Editing a minibinder against a Spirochaetales ferredoxin domain

The target was a (2Fe-2S) ferredoxin domain-containing protein from a Spirochaetales bacterium, possibly just one domain of it.

Target sequence: MNGRKIVIEVCMGSSCFSRGNKRNLELLQEYLRQENLEHLVDLRGRLCSGSCKKGPNITIDGHLYSGVTPSLLKTLLETLRNGKGTEHG

Starting binder, 69 residues long: SDSSDSDNEEIFKKIDKILEKAFSGPDSDSDRKEAIKEAIAKLEKLAKENPKNQNIIRQYIKALKIFIS

The site on the target comprised a helical side (Ser14, Phe17, Lys22, Leu25, Glu26 and Gln29), a strand from Asp42 to Arg46, and loops bearing Met12 and Leu47. The binder met it mainly through helices 1 and 3, with helix 2 near the strand.

All structures and changes in binding described here were computer predictions, with nothing measured at the bench. Each step applied several edits to the best design so far. Residues belong to the binder unless assigned to the target.

Step 1. Phe12Leu, Lys62Tyr and Leu64Tyr were expected to hurt greatly and were dropped. In helix 1, Leu12 still rested against target Ser14. In helix 3, position 62 still only grazed target Glu26, while Tyr64 made fuller contact with target Met12. These small differences did not explain the loss.

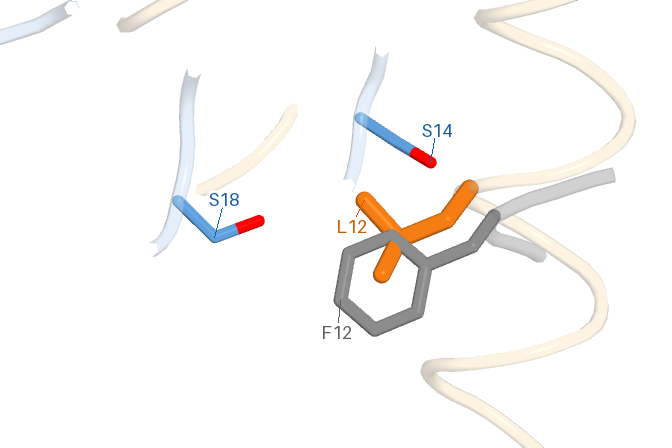
Phe12Leu beside target Ser14 and Ser18, with the old side chain gray, the new one orange and target residues blue. The close-ups each come from a single predicted structure, whose polar contacts are dashed; the text counts only contacts that most of the models share.

Step 2. Phe12Trp, Arg32Glu and Leu64Val were expected to make little difference, so the starting design stayed. Trp12 kept the contact with target Ser14, and Val64 brushed target Met12 as leucine had. In helix 2, Glu32 removed a positive charge from beside target Arg44 but also gave up packing there, effects that may have cancelled.

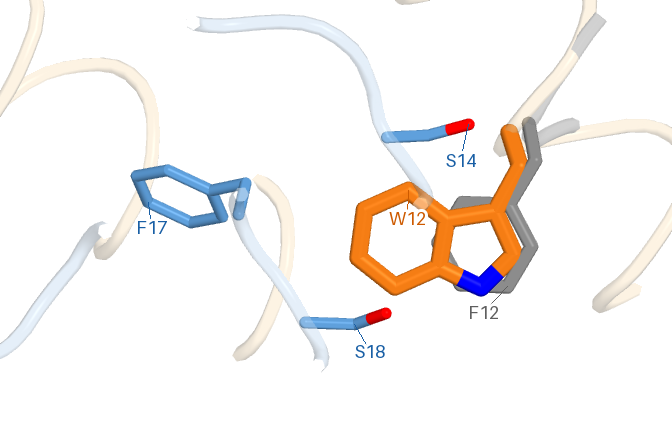
Phe12Trp near target Ser14, Phe17 and Ser18.

Step 3. With Lys37Arg, Gln59Asp and Phe67Leu, predicted binding stayed about level, and none was kept. Position 37 had no lasting contact with the target. In helix 3, Asp59 added a salt bridge, a pairing of opposite charges, with target Lys22. The smaller Leu67 retained target Leu43 and Arg44 but lost target Met12, Leu25 and Gly45.

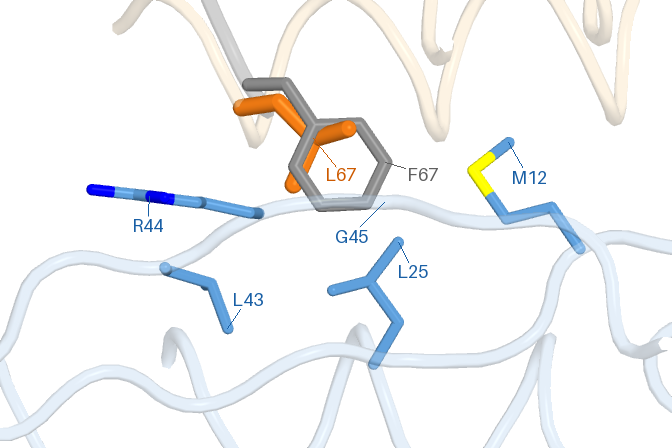
Phe67Leu among target Met12, Leu25, Leu43 and Arg44.

Step 4. Asp16Glu, Tyr60Trp and Phe67Leu were expected to help, and all three entered the best design so far. The longer Glu16 preserved the hydrogen bonds from helix 1 to target Ser14. In helix 3, Trp60 kept target Ser14 and Phe17, adding packing and a backbone hydrogen bond with target Met12. Its broad ring and NH donor plausibly suited that mixed surface, though no edit was tested alone. Leu67 lay against target Leu25, Leu43 and Arg44, and Lys62 gained a salt bridge with target Glu26.

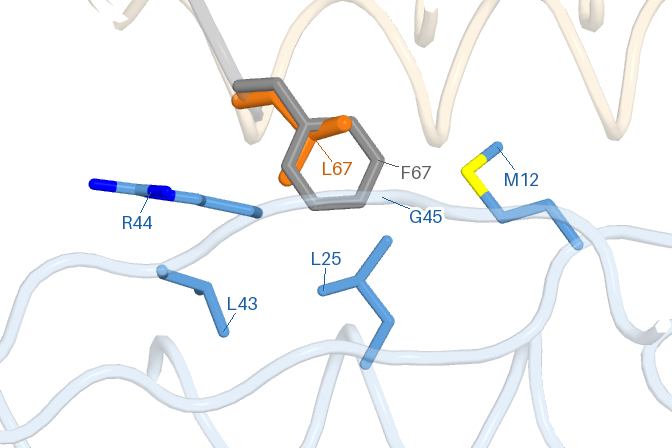
Phe67Leu facing target Met12, Leu25 and Leu43 through Gly45.

Step 5. Arg32Glu, Ile66Leu and Leu67Phe were expected to hurt badly and were discarded. Glu32 traded a salt bridge with target Asp42 for one with target Arg44, Leu66 kept isoleucine's partners, and Phe67 regained target Met12 and Gly45. Elsewhere, Lys62 lost target Glu26 and Leu64 lost target Met12, so the local gains may have come at the expense of neighbours in helix 3.

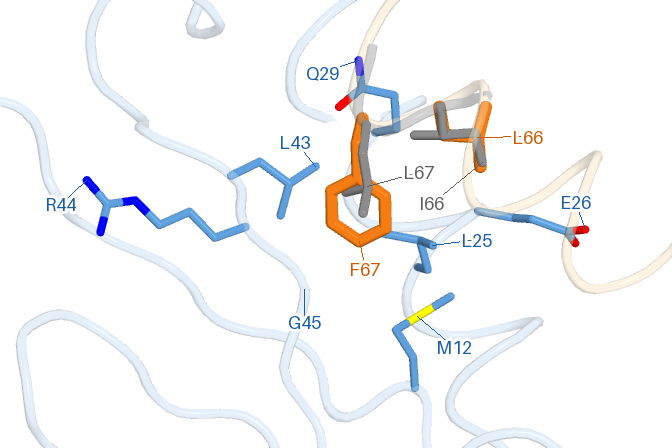
Leu67Phe and Ile66Leu with target Met12, Leu25, Glu26, Gln29 and Leu43.

Step 6. Glu9Ala, Phe12Tyr, Gln59Asp and Trp60Tyr were expected neither to help nor to hurt appreciably, and were left behind. Position 9 lay off the interface, Tyr12 stayed against target Ser14, and Asp59 paired with target Lys22. Tyr60 kept the hydrogen bond to the backbone of target Met12 but lost target Ser14, perhaps offsetting the new salt bridge.

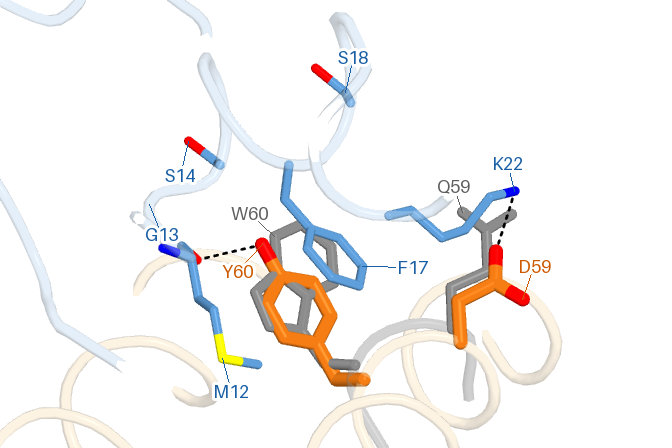
Trp60Tyr and Gln59Asp near target Met12, Ser14, Phe17 and Lys22.

Step 7. Glu16Ala, Leu19Met and Leu67Gln were expected to hurt severely and were rejected. The binder could not be placed reliably, leaving its new contacts unknown. Alanine's side chain could not supply glutamate's hydrogen bonds to target Ser14, and glutamine was a polar substitute for a leucine that had met target Leu25 and Leu43. Either might have contributed.

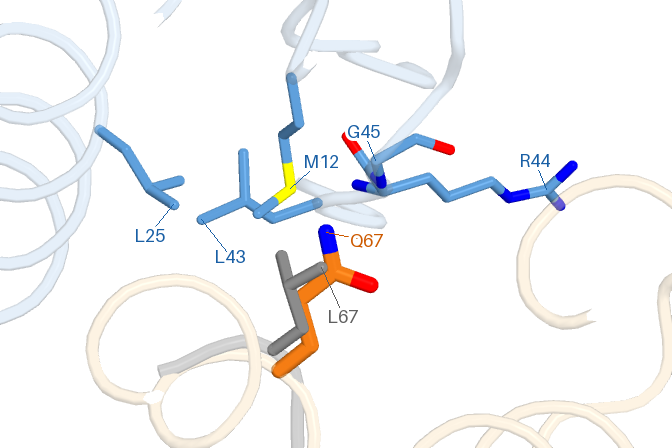
Leu67Gln overlaid on the earlier design's pose, near target Met12, Leu25 and Leu43.

Step 8. Phe12Gly, Leu19Phe, Arg32His and Leu67Met were set aside, being expected to hurt greatly. No trustworthy bound arrangement emerged. Glycine may have loosened helix 1, and a ring at position 19 may have fitted poorly where leucine had met target Met12 and Leu47.

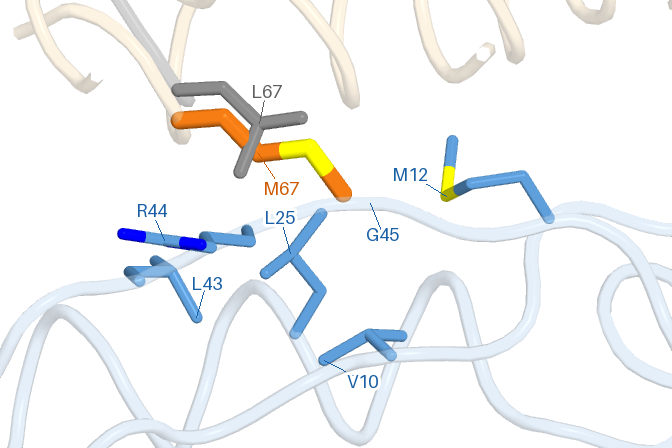
Leu67Met with target Val10, Met12, Leu25 and Leu43.

Step 9. Together, Glu16Arg, Leu19Phe, Phe23Leu and Ser69Glu were expected to hurt badly, and went no further. The binder's placement was uncertain. The edits reversed the charge facing target Ser14, replaced a serine hydrogen-bonded to target Gln29, and reshaped the nonpolar face of helix 1, where Phe23 had covered target Met12, Gly45 and Arg46.

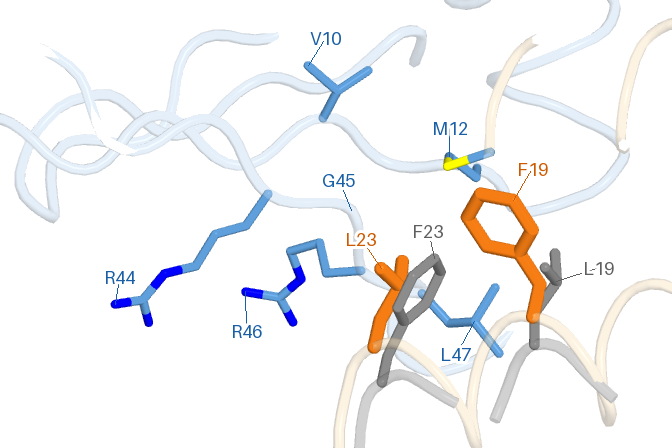
Phe23Leu and Leu19Phe superimposed on the earlier design's pose, beside target Met12, Gly45, Arg46 and Leu47.

Step 10. For Ile11Val, Gln59Asp and Ala63Gly, little change was expected, and the best design so far stood. Position 11 made no regular contact, and Asp59 touched target Lys22 without a salt bridge this time. Lacking alanine's methyl group, Gly63 in helix 3 only skimmed target Phe17, a loss apparently tolerated in this combination.

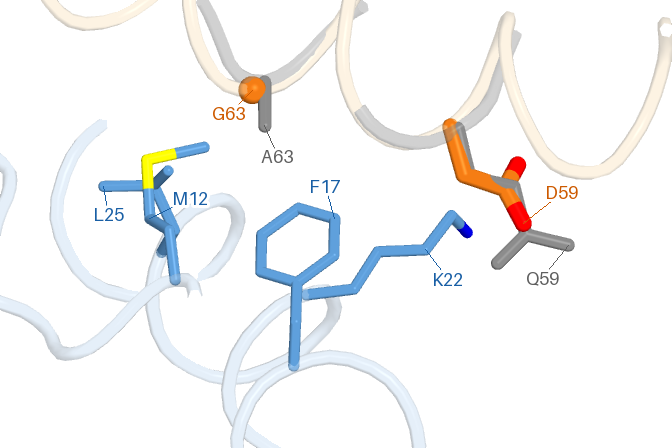
Ala63Gly and Gln59Asp near target Phe17, Lys22 and Leu25.

Step 11. Glu16Asp, Leu19Gln, Glu20Gln and Ala63Gln were expected to hurt and were not adopted. Asp16 and Gln20 held their partners, Gln19 added a hydrogen bond to the backbone of target Met12, and Gln63 extended to target Lys22, Leu25 and Glu26. However, Lys62 lost its salt bridge and Trp60 its packing against target Met12. Burying polar glutamines in place of nonpolar residues may have cost more than the new contacts repaid.

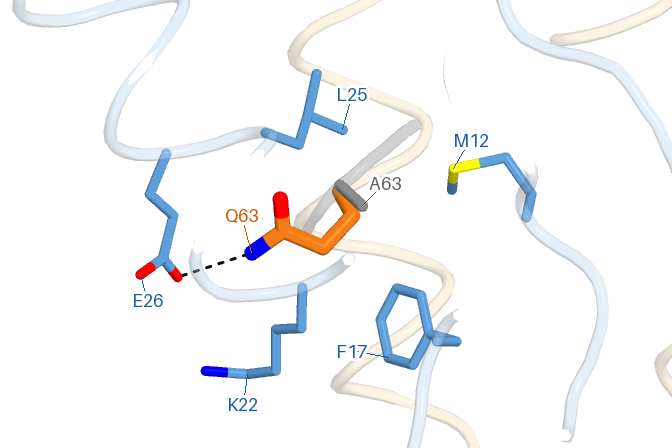
Ala63Gln among target Phe17, Lys22, Leu25 and Glu26.

Step 12. Asp2Pro, Phe12Tyr, Asn53Gln and Gln59Asp were expected to help, and all four were carried forward. Loop positions 2 and 53 had no persistent target contact, and Tyr12 rested on target Ser14 as phenylalanine had. Asp59 added a salt bridge to target Lys22, while Lys62 no longer sat near that like charge. Better charge pairing was a plausible cause, but Gln59Asp had also appeared in three neutral steps and could not take sole credit.

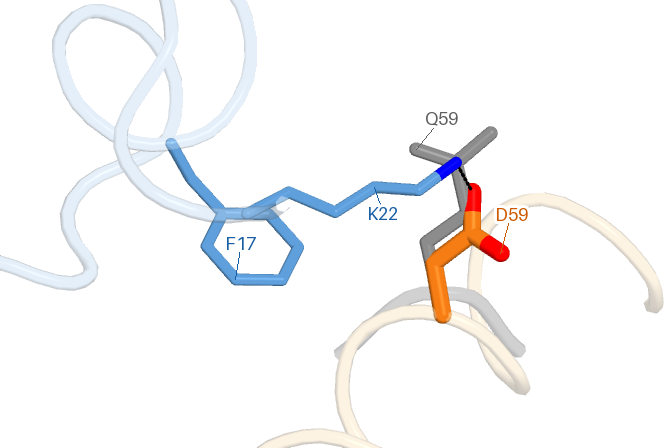
Gln59Asp beside target Phe17 and Lys22.

Step 13. Glu16Ser, Phe23Trp and Leu67Tyr were expected to hurt the new best design so far severely, and were dropped. There was no dependable model of the complex. Serine may have been too short to reach target Ser14, and the two larger aromatic residues may have fitted poorly along the target's strand.

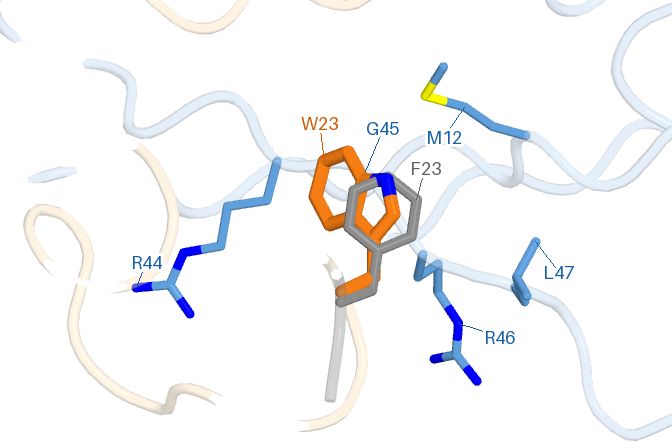
Phe23Trp laid over the earlier design's pose, near target Met12 and Arg44 through Leu47.

Step 14. Glu16Thr, Phe23Glu and Trp60Ile were also expected to hurt greatly and were discarded. With the binder's position unresolved, only chemistry offered clues. Glu23 put a charge where a ring had covered target Met12, and Ile60 lacked the side-chain donor that had bonded to that target residue's backbone.

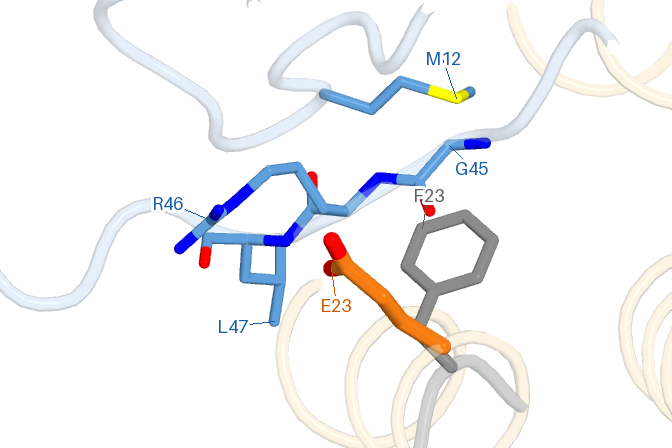
Phe23Glu placed on the earlier design's pose, beside target Met12, Gly45, Arg46 and Leu47.

Step 15. The combination of Phe23Trp, Asp29Glu, Arg32Gln and Leu64Ile was expected to hurt badly and was rejected. Trp23 added contact with target Leu47, but Gln32 lost the salt bridge to target Asp42, while Glu29 kept a negative charge beside that acid. Ile64 only grazed target Met12, and Leu19 stopped packing against it. Poorer charge balance and thinner cover of the methionine were both possible causes.

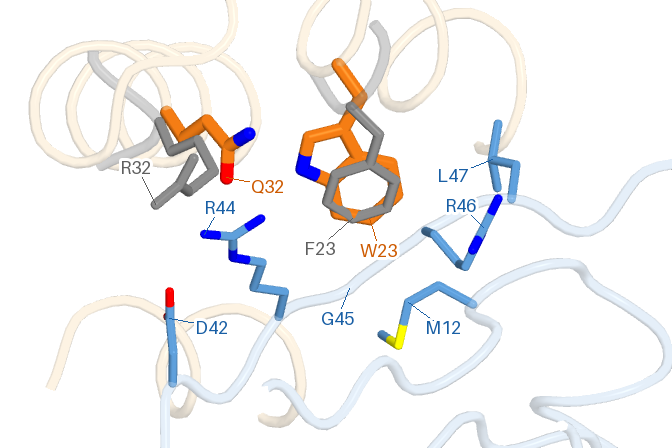
Phe23Trp and Arg32Gln with target Met12, Asp42, Arg44 and Leu47.

Step 16. Phe23Leu, Asp59Glu, Lys62Arg and Leu67Met were expected to hurt greatly, so none was retained. Glu59 preserved the salt bridge to target Lys22, but Arg62 lost the one to target Glu26, and Leu23 lost target Met12. Met67 reached target Met12, Leu25 and Gly45 while leaving target Leu43, a wider reach that apparently did not compensate.

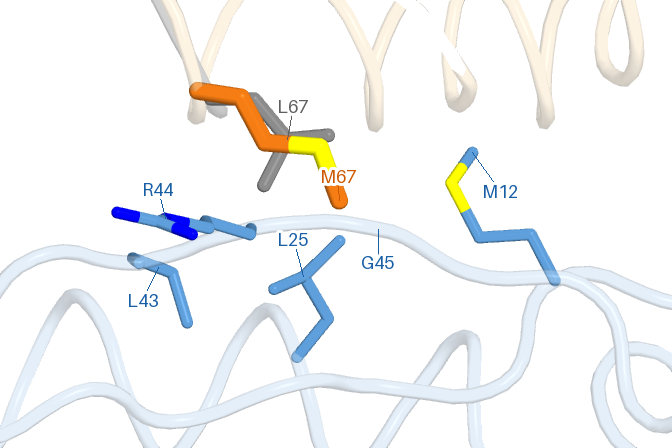
Leu67Met among target Met12, Leu25, Leu43 and Gly45.

The best design overall came from step 12 and carried Asp2Pro, Phe12Tyr, Asp16Glu, Asn53Gln, Gln59Asp, Tyr60Trp and Phe67Leu. It was predicted to bind far better than the start, with a confidently modelled interface.

Final sequence: SPSSDSDNEEIYKKIEKILEKAFSGPDSDSDRKEAIKEAIAKLEKLAKENPKQQNIIRDWIKALKILIS

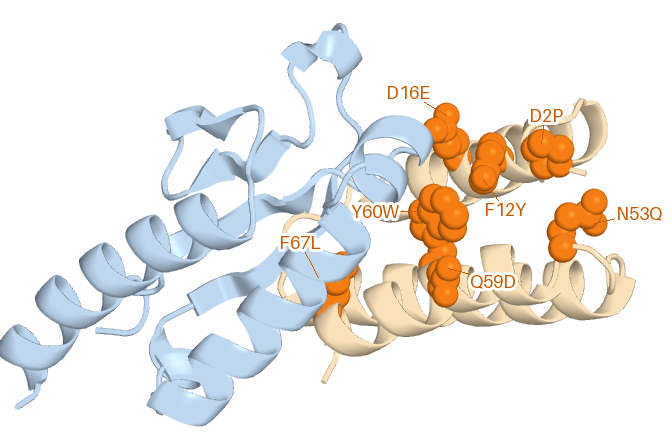
The final complex, with the target pale blue, the binder pale orange and side chains that differ from the start as orange spheres.

The predictions favored a nonpolar centre: Leu19, Phe23 and Leu64 around target Met12, Trp60 and a small residue at 63 against target Phe17, Ile66 on target Leu25, and Leu67 on target Leu43 and Arg44. They also favored hydrogen bonds from Glu16 to target Ser14 and from Trp60 to the backbone of target Met12. Around these, Arg32, Asp59 and Lys62 supplied opposite charges for target Asp42, Lys22 and Glu26, respectively.

Every step that replaced Glu16, Leu19, Phe23 or Leu67 was expected to hurt, although the edits always came in groups. On balance, the predictions favored keeping those four, avoiding polar side chains in the nonpolar centre, and not trading established contacts for extra bulk.